Side-chain replacements in a nanobody against a Comamonas DUF3293 protein

The target was a DUF3293 domain-containing protein from Comamonas.

Target sequence: MPDTVLPEPLLHAYRSTHYRIQGQNWYLQIGEPQPALRPYYQRHAVQSAVYLTACNPLGELLPDEHNARRMEQLRQALQRAGWAYLEGFGEDPQGEWPGESSVLILGMDLHTARAWGQQWQQNALLYCGADTVPQLVLLR

Starting nanobody, numbered sequentially rather than by an antibody scheme: QLQLVESGGGLVQAGGSMRLSCAASRNIRGYVVGWHRQAPGKQRELVAKIGYRSIKYADSVKGRFTISRDNTKNTVYLQMNSLKVEDTAVYYCAAINKRAPEFYWGQGTQVTVSS

Predicted starting complex, target first:
């Protein structure tokens, strides 16, 4: 079964993004184990986490107030569904794009993550399993 | 789809100045926008690029060219000062959205620097 091969500049952009957690001095990076996830896994009795934004659906760049409204809707949906989450921010360390408010959702499995990412019209999300290695998951 | 339209090219004497504009069909705040140029018989080369908080120049234009962005007009500018005959080229605007696999080129504008 053939997979879509991402263009190398796009793969580089995803790999260079720092997926930060608000208030923490660590971040997730695609392909790099992040042991700092383990205390959260233990505290919440889970073995997975999903990094998701509601900003800029389908990569379309929206005004800040629209993105803030979408993020609040995402938080409310997560709360109603009973998901624990941390606040995050996807940051471009090179300063080439402005970054995106995000959440780290604790305990969400990959199948559920794909459904949430598609509901919020995202091109991609990160999935972290028990090995704490963030994987880029393309939704389109 | 993002459309890019360059303008401002033409003929200028060496030592002169010229300003190029790249008008985008929609908001470019999150795009990296760059100017590239291609002289006859040469490969297209990056001249300058501007991102959210980043600016980079080719060594050959540092100190002479300035790239800037006006997000309210969806426009990126290239101010070219102290022009040299070797700056003669077709100048192309390009944009990339690093959140999606999108890369766009304009049609180009000719800049000719006469001695």
């Amino acid at each position: 079964m053939p997979d879509t091969v991402l263009p190398e500049p796009l793969l580089h952009a995803y790999r260079s993004t720092h997926y930060r957690i608000q208030g923490q001095n660590w971040y997730l990076q695609i392909g790099e184990p992040q042991p700092a996830l383990r205390p959260y896994y233990q505290r919440h009795a889970v073995q997975s986490a999903v990094y998701l934004t509601a900003c800029n659906p389908l990569g379309e760049l929206l005004p800040d107030e629209h993105n803030a409204r979408r993020m609040e809707q995402l938080r409310q949906a997560l709360q109603r569904a009973g998901w624990a989450y941390l606040e995050g921010f996807g940051e471009d360390p090179q300063g080439e794009w402005p970054g995106e408010s995000s959440v780290l959702i604790l305990g969400m499995d990959l199948h559920t993550a794909r459904a949430w990412g598609q509901q919020w019209q995202q091109n991609a999300l990160l999935y972290c399993g028990a090995d704490t290695v963030p994987q880029l998951v393309l939704l389109r | 789809q993002l459309q890019l339209v360059e303008s401002g090219g033409g003929l200028v004497q060496a030592g002169g100045s010229m300003r190029l504009s790249c008008a985008a069909s929609r908001n470019i705040r999150g795009y990296v926008v760059g100017w590239h140029r291609q002289a006859p018989g040469k490969q297209r080369e990056l001249v300058a690029k501007i991102g959210y908080r980043s600016i980079k120049y080719a060594d050959s234009v540092k100190g002479r060219f300035t790239i800037s962005r006006d997000n309210t007009k969806n426009t990126v500018y290239l101010q070219m000062n102290s022009l040299k005959v070797e700056d003669t080229a077709v100048y192309y605007c390009a944009a990339i959205n690093k959140r999606a696999p999108e890369f766009y080129w304009g049609q180009g504008t000719q800049v000719t620097v006469s001695s």

Every structure and binding outcome described here came from prediction, and nothing was measured.

The first variant, G30→E in CDR1, ranked lower than the starting design. Glycine had only grazed target L61, E96, W97 and P98, and with glutamate the nanobody could not be placed reliably. A larger, acidic side chain may have been a poor match for a mostly nonpolar spot next to another acid.

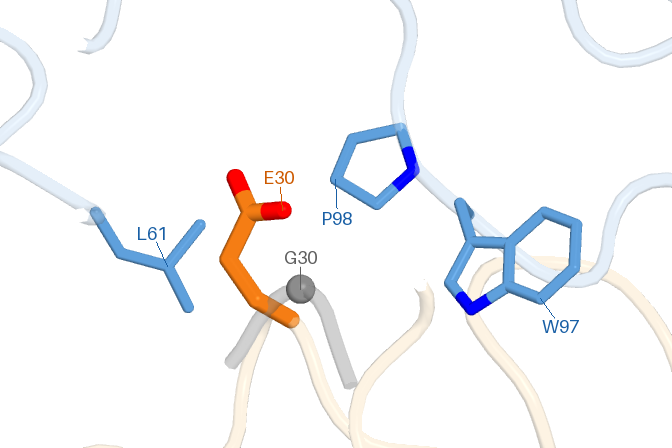
G30→E, with the old residue in gray, the new one in orange and target L61, W97 and P98 in blue. Dashes in these pictures mark polar contacts in a single prediction; some don't hold up in repeat predictions, and the text doesn't count them.

In CDR3, K98→Y was predicted to be harmless. Lysine had rested against target E96 and W97 and formed a salt bridge with E96, whereas tyrosine lay against target P9. The new nonpolar contact may have offset the lost ones. With no gain, the parent sequence, meaning the best design so far, stayed as it was.

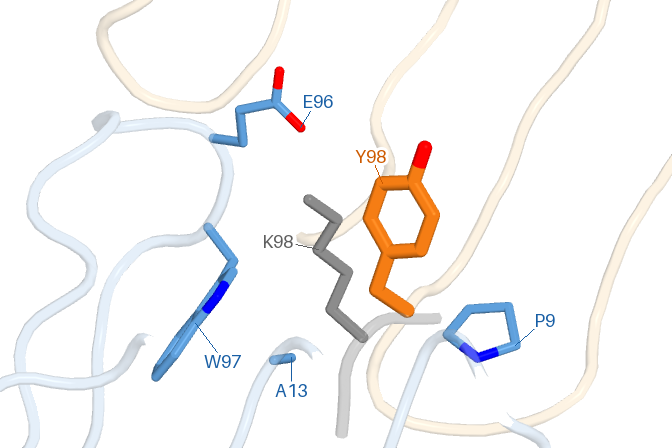
K98→Y beside target P9, A13, E96 and W97.

The CDR2 replacement R53→N was expected to hurt. Arginine had shared a main-chain hydrogen bond with target G95, and the variant had no dependable pose. Asparagine has the same backbone groups, so that bond alone does not explain the result.

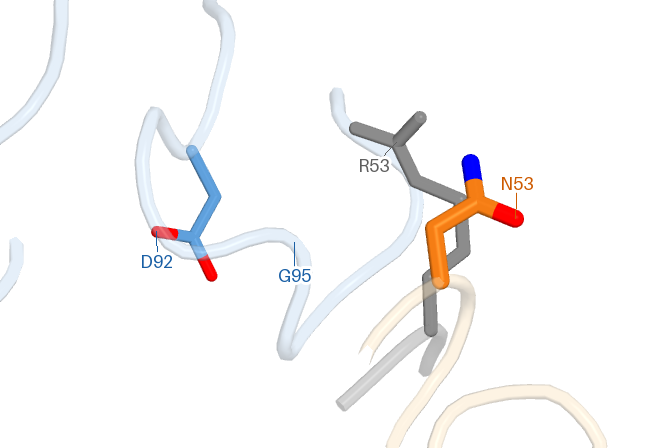
R53→N near target D92 and G95.

N97→H, in CDR3, was predicted to impair binding. Asparagine had made a hydrogen bond to the backbone of target G59, while histidine left the binding geometry uncertain. Both side chains are polar, but the ring probably could not reproduce the amide's fit.

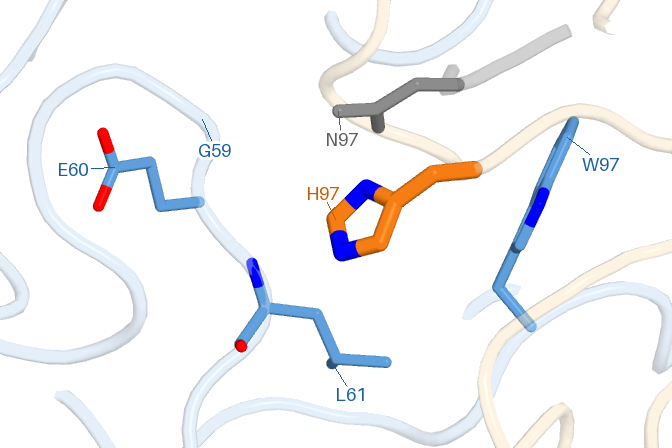
N97→H with target G59, E60, L61 and W97.

With S54→R in CDR2, the design ranked lower. Serine had sat at the margin of target Q94, G95 and E96, and no clear pose emerged with arginine. A nearby acid did not make a positive charge useful, perhaps because there was little room for a long side chain.

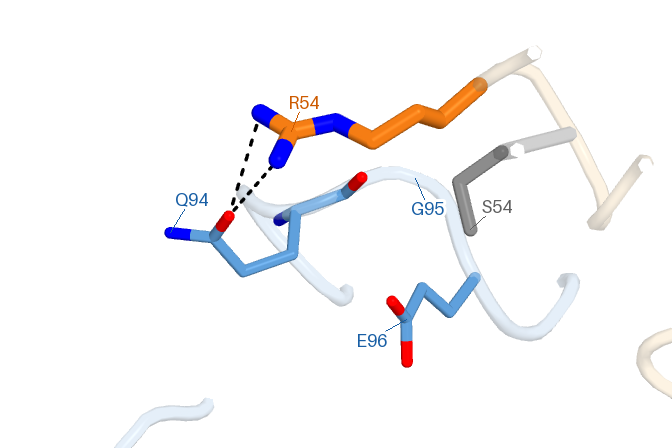
S54→R next to target Q94, G95 and E96.

G51→H, in the same loop, was predicted to be harmful. Glycine had made only faint contact with target G95 and E96, and the variant could not be positioned with confidence. Having no side chain may be what let CDR2 approach this target loop closely.

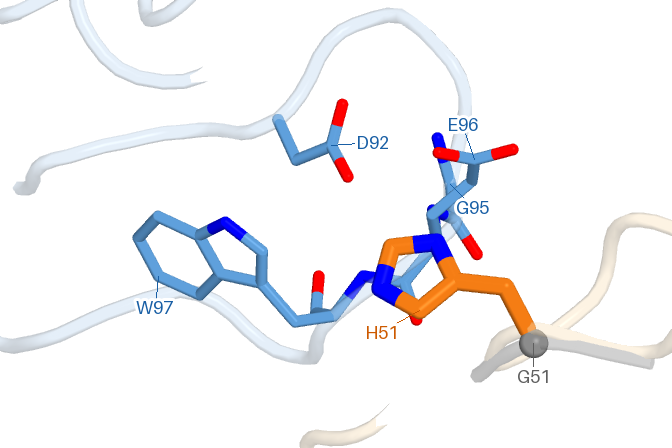
G51→H laid onto the parent's pose, with target D92, G95, E96 and W97.

The CDR3 replacement R99→Y was predicted to improve binding greatly. Arginine had leaned on target W97 and formed a salt bridge with target E100. Tyrosine held E100 through a hydrogen bond and packed against target L10, N56, G59 and L61. Its broad ring and polar tip plausibly suited this mixed surface better than a flexible charged chain.

Elsewhere, binder V32 gained contact with target W97, binder K98 reached target L10, and binder S54 bonded to the backbone of target G95. The design gave up the bond from binder N97 to target G59 and the salt bridge from binder K98 to target E96. This variant became the parent sequence.

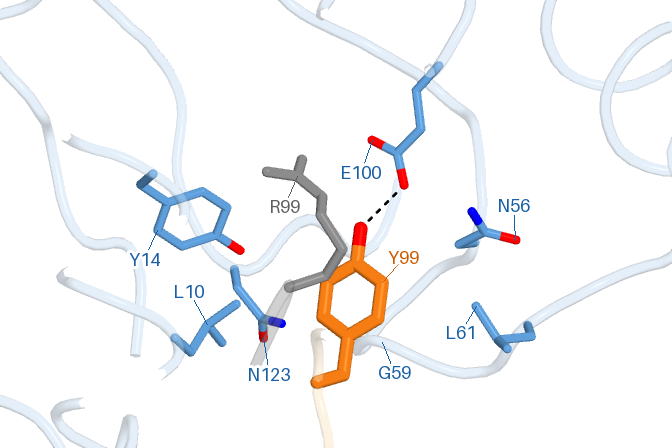
R99→Y among target L10, Y14, N56, G59, L61, E100 and N123.

Made on the new parent, E102→Q left the ranking about the same. Neither side chain at this CDR3 position touched the target consistently, which may be why removing the charge mattered little. The hydrogen bond from binder S54 to target G95 dropped out at no evident cost, and the replacement was not kept.

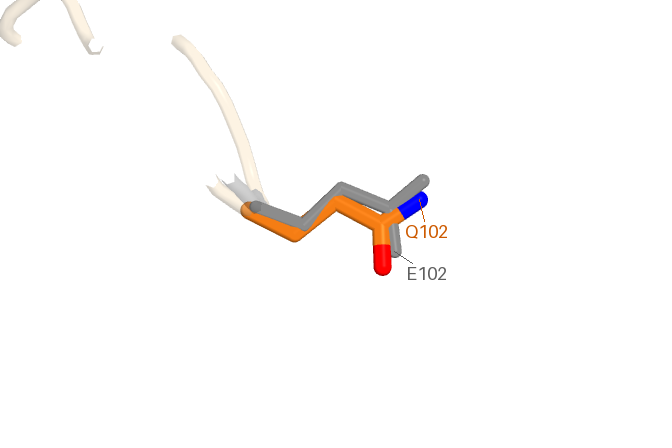
E102→Q, with no target residue close enough to be drawn.

K49→H, in CDR2, was expected to hurt badly. Lysine had formed a salt bridge with target E96, and the histidine variant found no convincing pose. Histidine is shorter and mostly uncharged at neutral pH, so it probably lacked both the reach and the charge for that pairing.

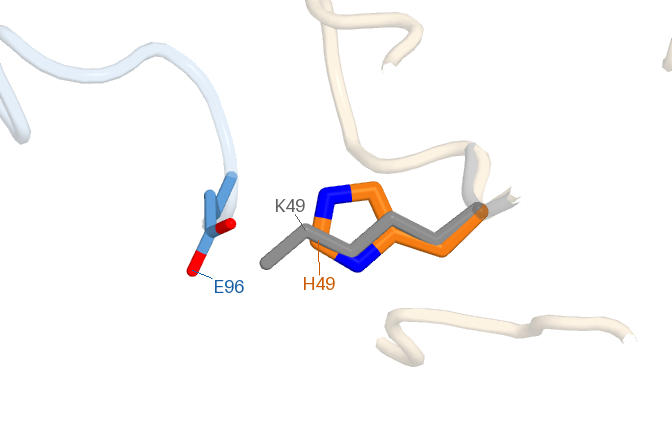
K49→H laid onto the parent's pose, with target E96.

For P101→E in CDR3, predicted binding was essentially unchanged. Proline had rested on target P7. In a shifted pose, glutamate hydrogen-bonded to target Y14 and packed against Y14 and N123, while binder I96 met target P9, L10 and W97. Lost were the salt bridge from binder R29 to target D64, the contact of binder Y31 with target L61, and the main-chain bond from binder Y52 to target G95. Gains and losses apparently cancelled, and the parent sequence was retained.

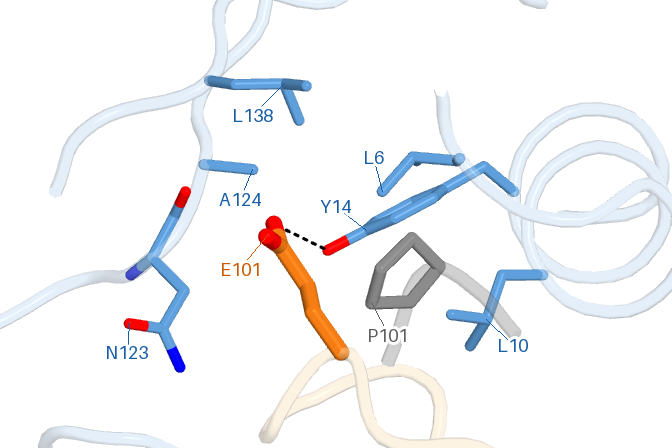
P101→E with the old binder laid onto the new pose, near target L6, L10, Y14, N123 and L138.

The variant carrying S54→H ranked lower. In this parent, serine was hydrogen-bonded to the backbone of target G95 through both its main chain and its side chain, whereas histidine merely lay against G95. Together with the arginine result, this suggested that a small residue fits best here.

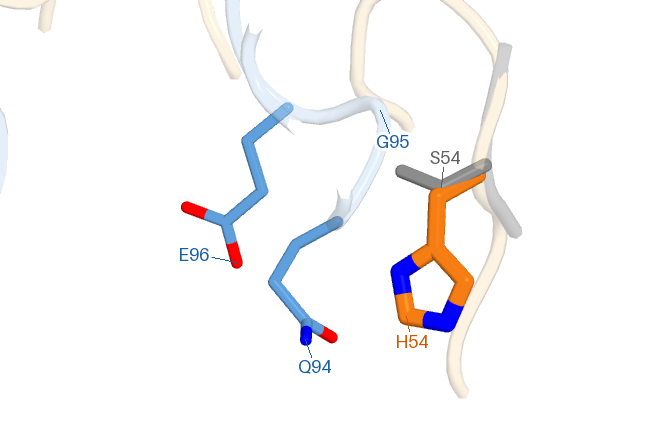
S54→H beside target Q94, G95 and E96.

I96→V, in CDR3, was predicted to be harmless but brought no gain and was not adopted. Isoleucine and valine each only brushed target W97, so trimming one carbon probably removed little packing in this pose.

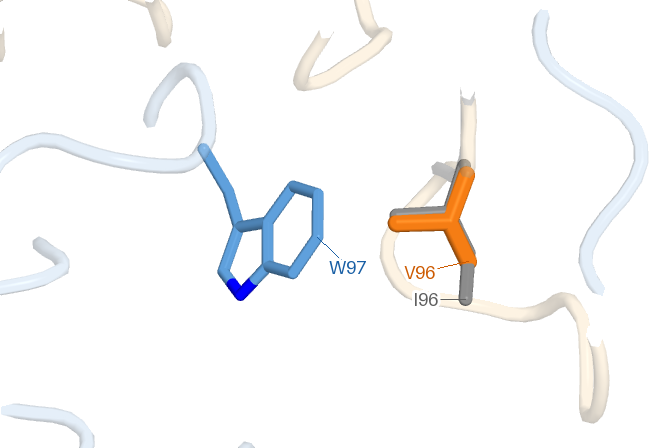
I96→V near target W97.

K98→I was predicted to impair binding severely. Lysine now ran along target L10, A13, Y14 and W97. Isoleucine kept only L10 and W97, and binder Y99 also lost touch with target N56. Lysine's long hydrocarbon stem can serve as a packing surface, and a shorter chain branched near the backbone seemingly could not cover as much of the target helix.

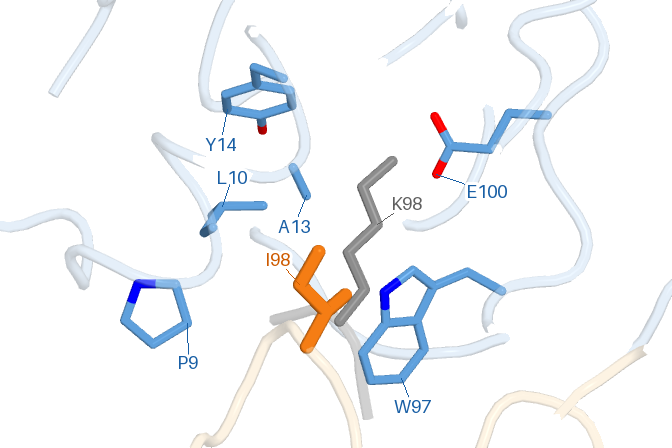
K98→I with target P9, L10, A13, Y14, W97 and E100.

N97→S was expected to hurt. Both residues contacted target L61, but the variant lost the hydrogen bond from binder S54 to target G95. That bond had also vanished without penalty in E102→Q, so the contacts do not clearly account for the drop.

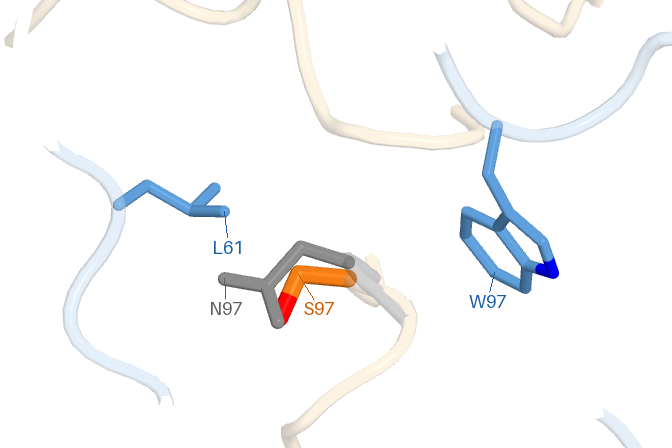
N97→S next to target L61 and W97.

With K98→L, the design ranked lower than the parent sequence. Leucine preserved lysine's contacts with target L10, A13 and W97 but missed Y14. The penalty was milder than for isoleucine, which had also missed A13, consistent with a need for reach in this parent. The earlier tolerance of tyrosine suggested that charge was not essential, although that test preceded R99→Y.

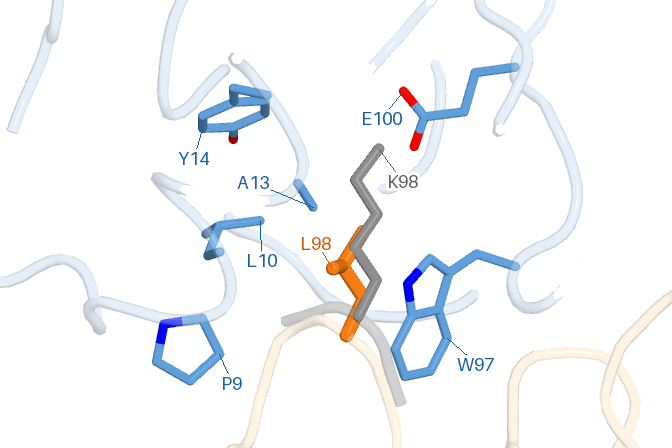
K98→L among target P9, L10, A13, Y14, W97 and E100.

Back in CDR1, G30→V was predicted to be harmful. Glycine had skimmed target L61, W97 and P98, while valine packed against L61 and P98, so the contacts alone do not explain the loss. Since glutamate had also ranked lower, the loop may depend on the close approach or backbone angles that glycine allows.

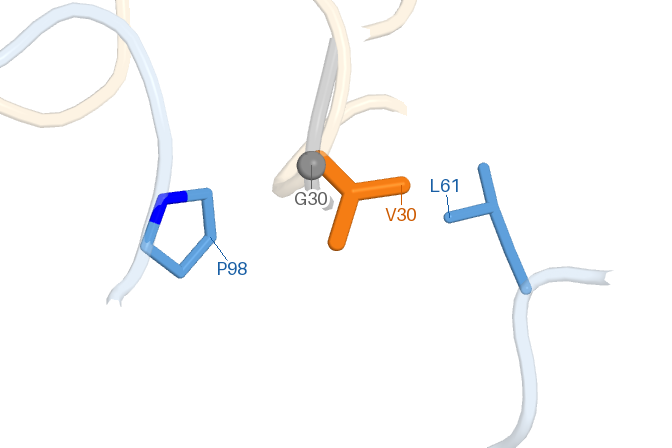
G30→V beside target L61 and P98.

Y99→D ranked far lower. Tyrosine's packing against target L10, N56, G59 and L61 and its bond to target E100 gave way to a hydrogen bond with target Y14. Binder Y31 and N97 left target L61, and binder S54 lost its bond to target G95. New contacts, binder R29 against target L61 and a salt bridge from binder K98 to target E100, did not compensate. Aspartate was probably too small to stand in for the ring, and its charge may have been unwelcome near E100.

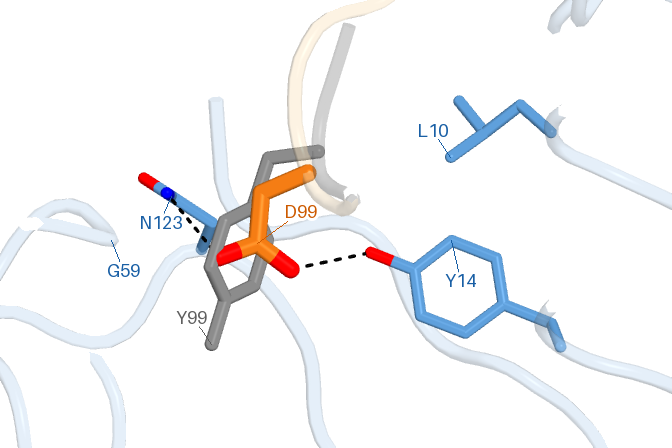
Y99→D with the old binder laid onto the new pose, near target L10, Y14, G59 and N123.

P101→L was expected to help. The pose shifted, and proline's contact with target P7 was exchanged for leucine's with target Y14, N123, L138 and R140. Binder I96 settled against target P9 and L10, and the backbone of binder G30 bonded to target W97. As with glutamate here, binder R29, Y31 and Y52 lost their respective links to target D64, L61 and G95. Leucine may have made that trade worthwhile because a nonpolar side chain better suits the surface formed by target Y14 and L138. The replacement was kept.

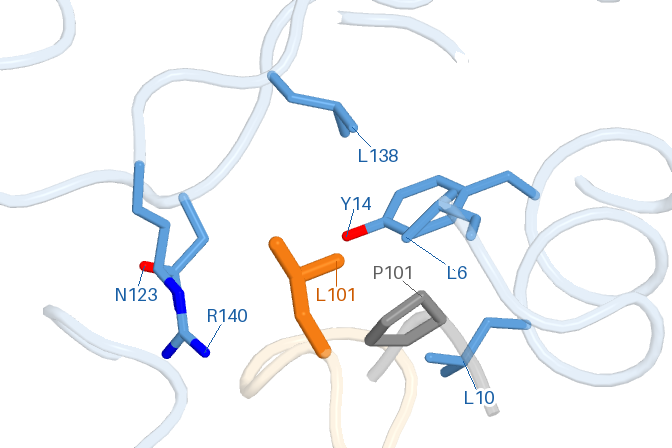
P101→L with the old binder laid onto the new pose, near target L6, L10, Y14, N123, L138 and R140.

The best design overall was R99→Y/P101→L, which ranked far higher than the start and had a confidently predicted interface.

Final sequence: QLQLVESGGGLVQAGGSMRLSCAASRNIRGYVVGWHRQAPGKQRELVAKIGYRSIKYADSVKGRFTISRDNTKNTVYLQMNSLKVEDTAVYYCAAINKYALEFYWGQGTQVTVSS

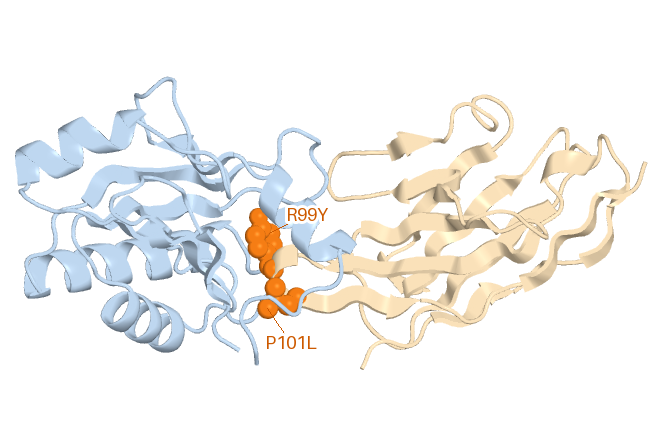
The final complex, with the target in pale blue, the binder in pale orange and the side chains from R99→Y/P101→L as orange spheres.

Against this target, the predictions favored a CDR3 with ample packing surface. Binder position 99 did best with tyrosine, which in the final pose lay against target W97 and E100, hydrogen-bonded to the backbone of target P98 and used its own backbone to bond to target N123. Position 101 did best with nonpolar leucine, facing target Y14 and L138. Position 98 favored a long side chain, with lysine spanning target A13, Y14 and W97 and bonding to target T17. Binder I96 and F103 covered target P9 and L10.

On the other side of the interface, the predictions favored a close fit to the target loop from G95 to P98. That meant a long, positive side chain at binder position 49 to pair with target E96, main-chain hydrogen bonds from binder Y52 and R53, glycine at binder positions 30 and 51, and a small serine at 54.

The changes to avoid, by these predictions, were added bulk at binder positions 30, 51 and 54, histidine at 49, shorter branched side chains at 98 and aspartate at 99. Binder R53 and N97 were also better left in place, for less clear reasons. Individual salt bridges differed in value: those from binder R29, K98 and R99 disappeared as the design rose in rank, while the one from K49 to target E96 remained in the best design.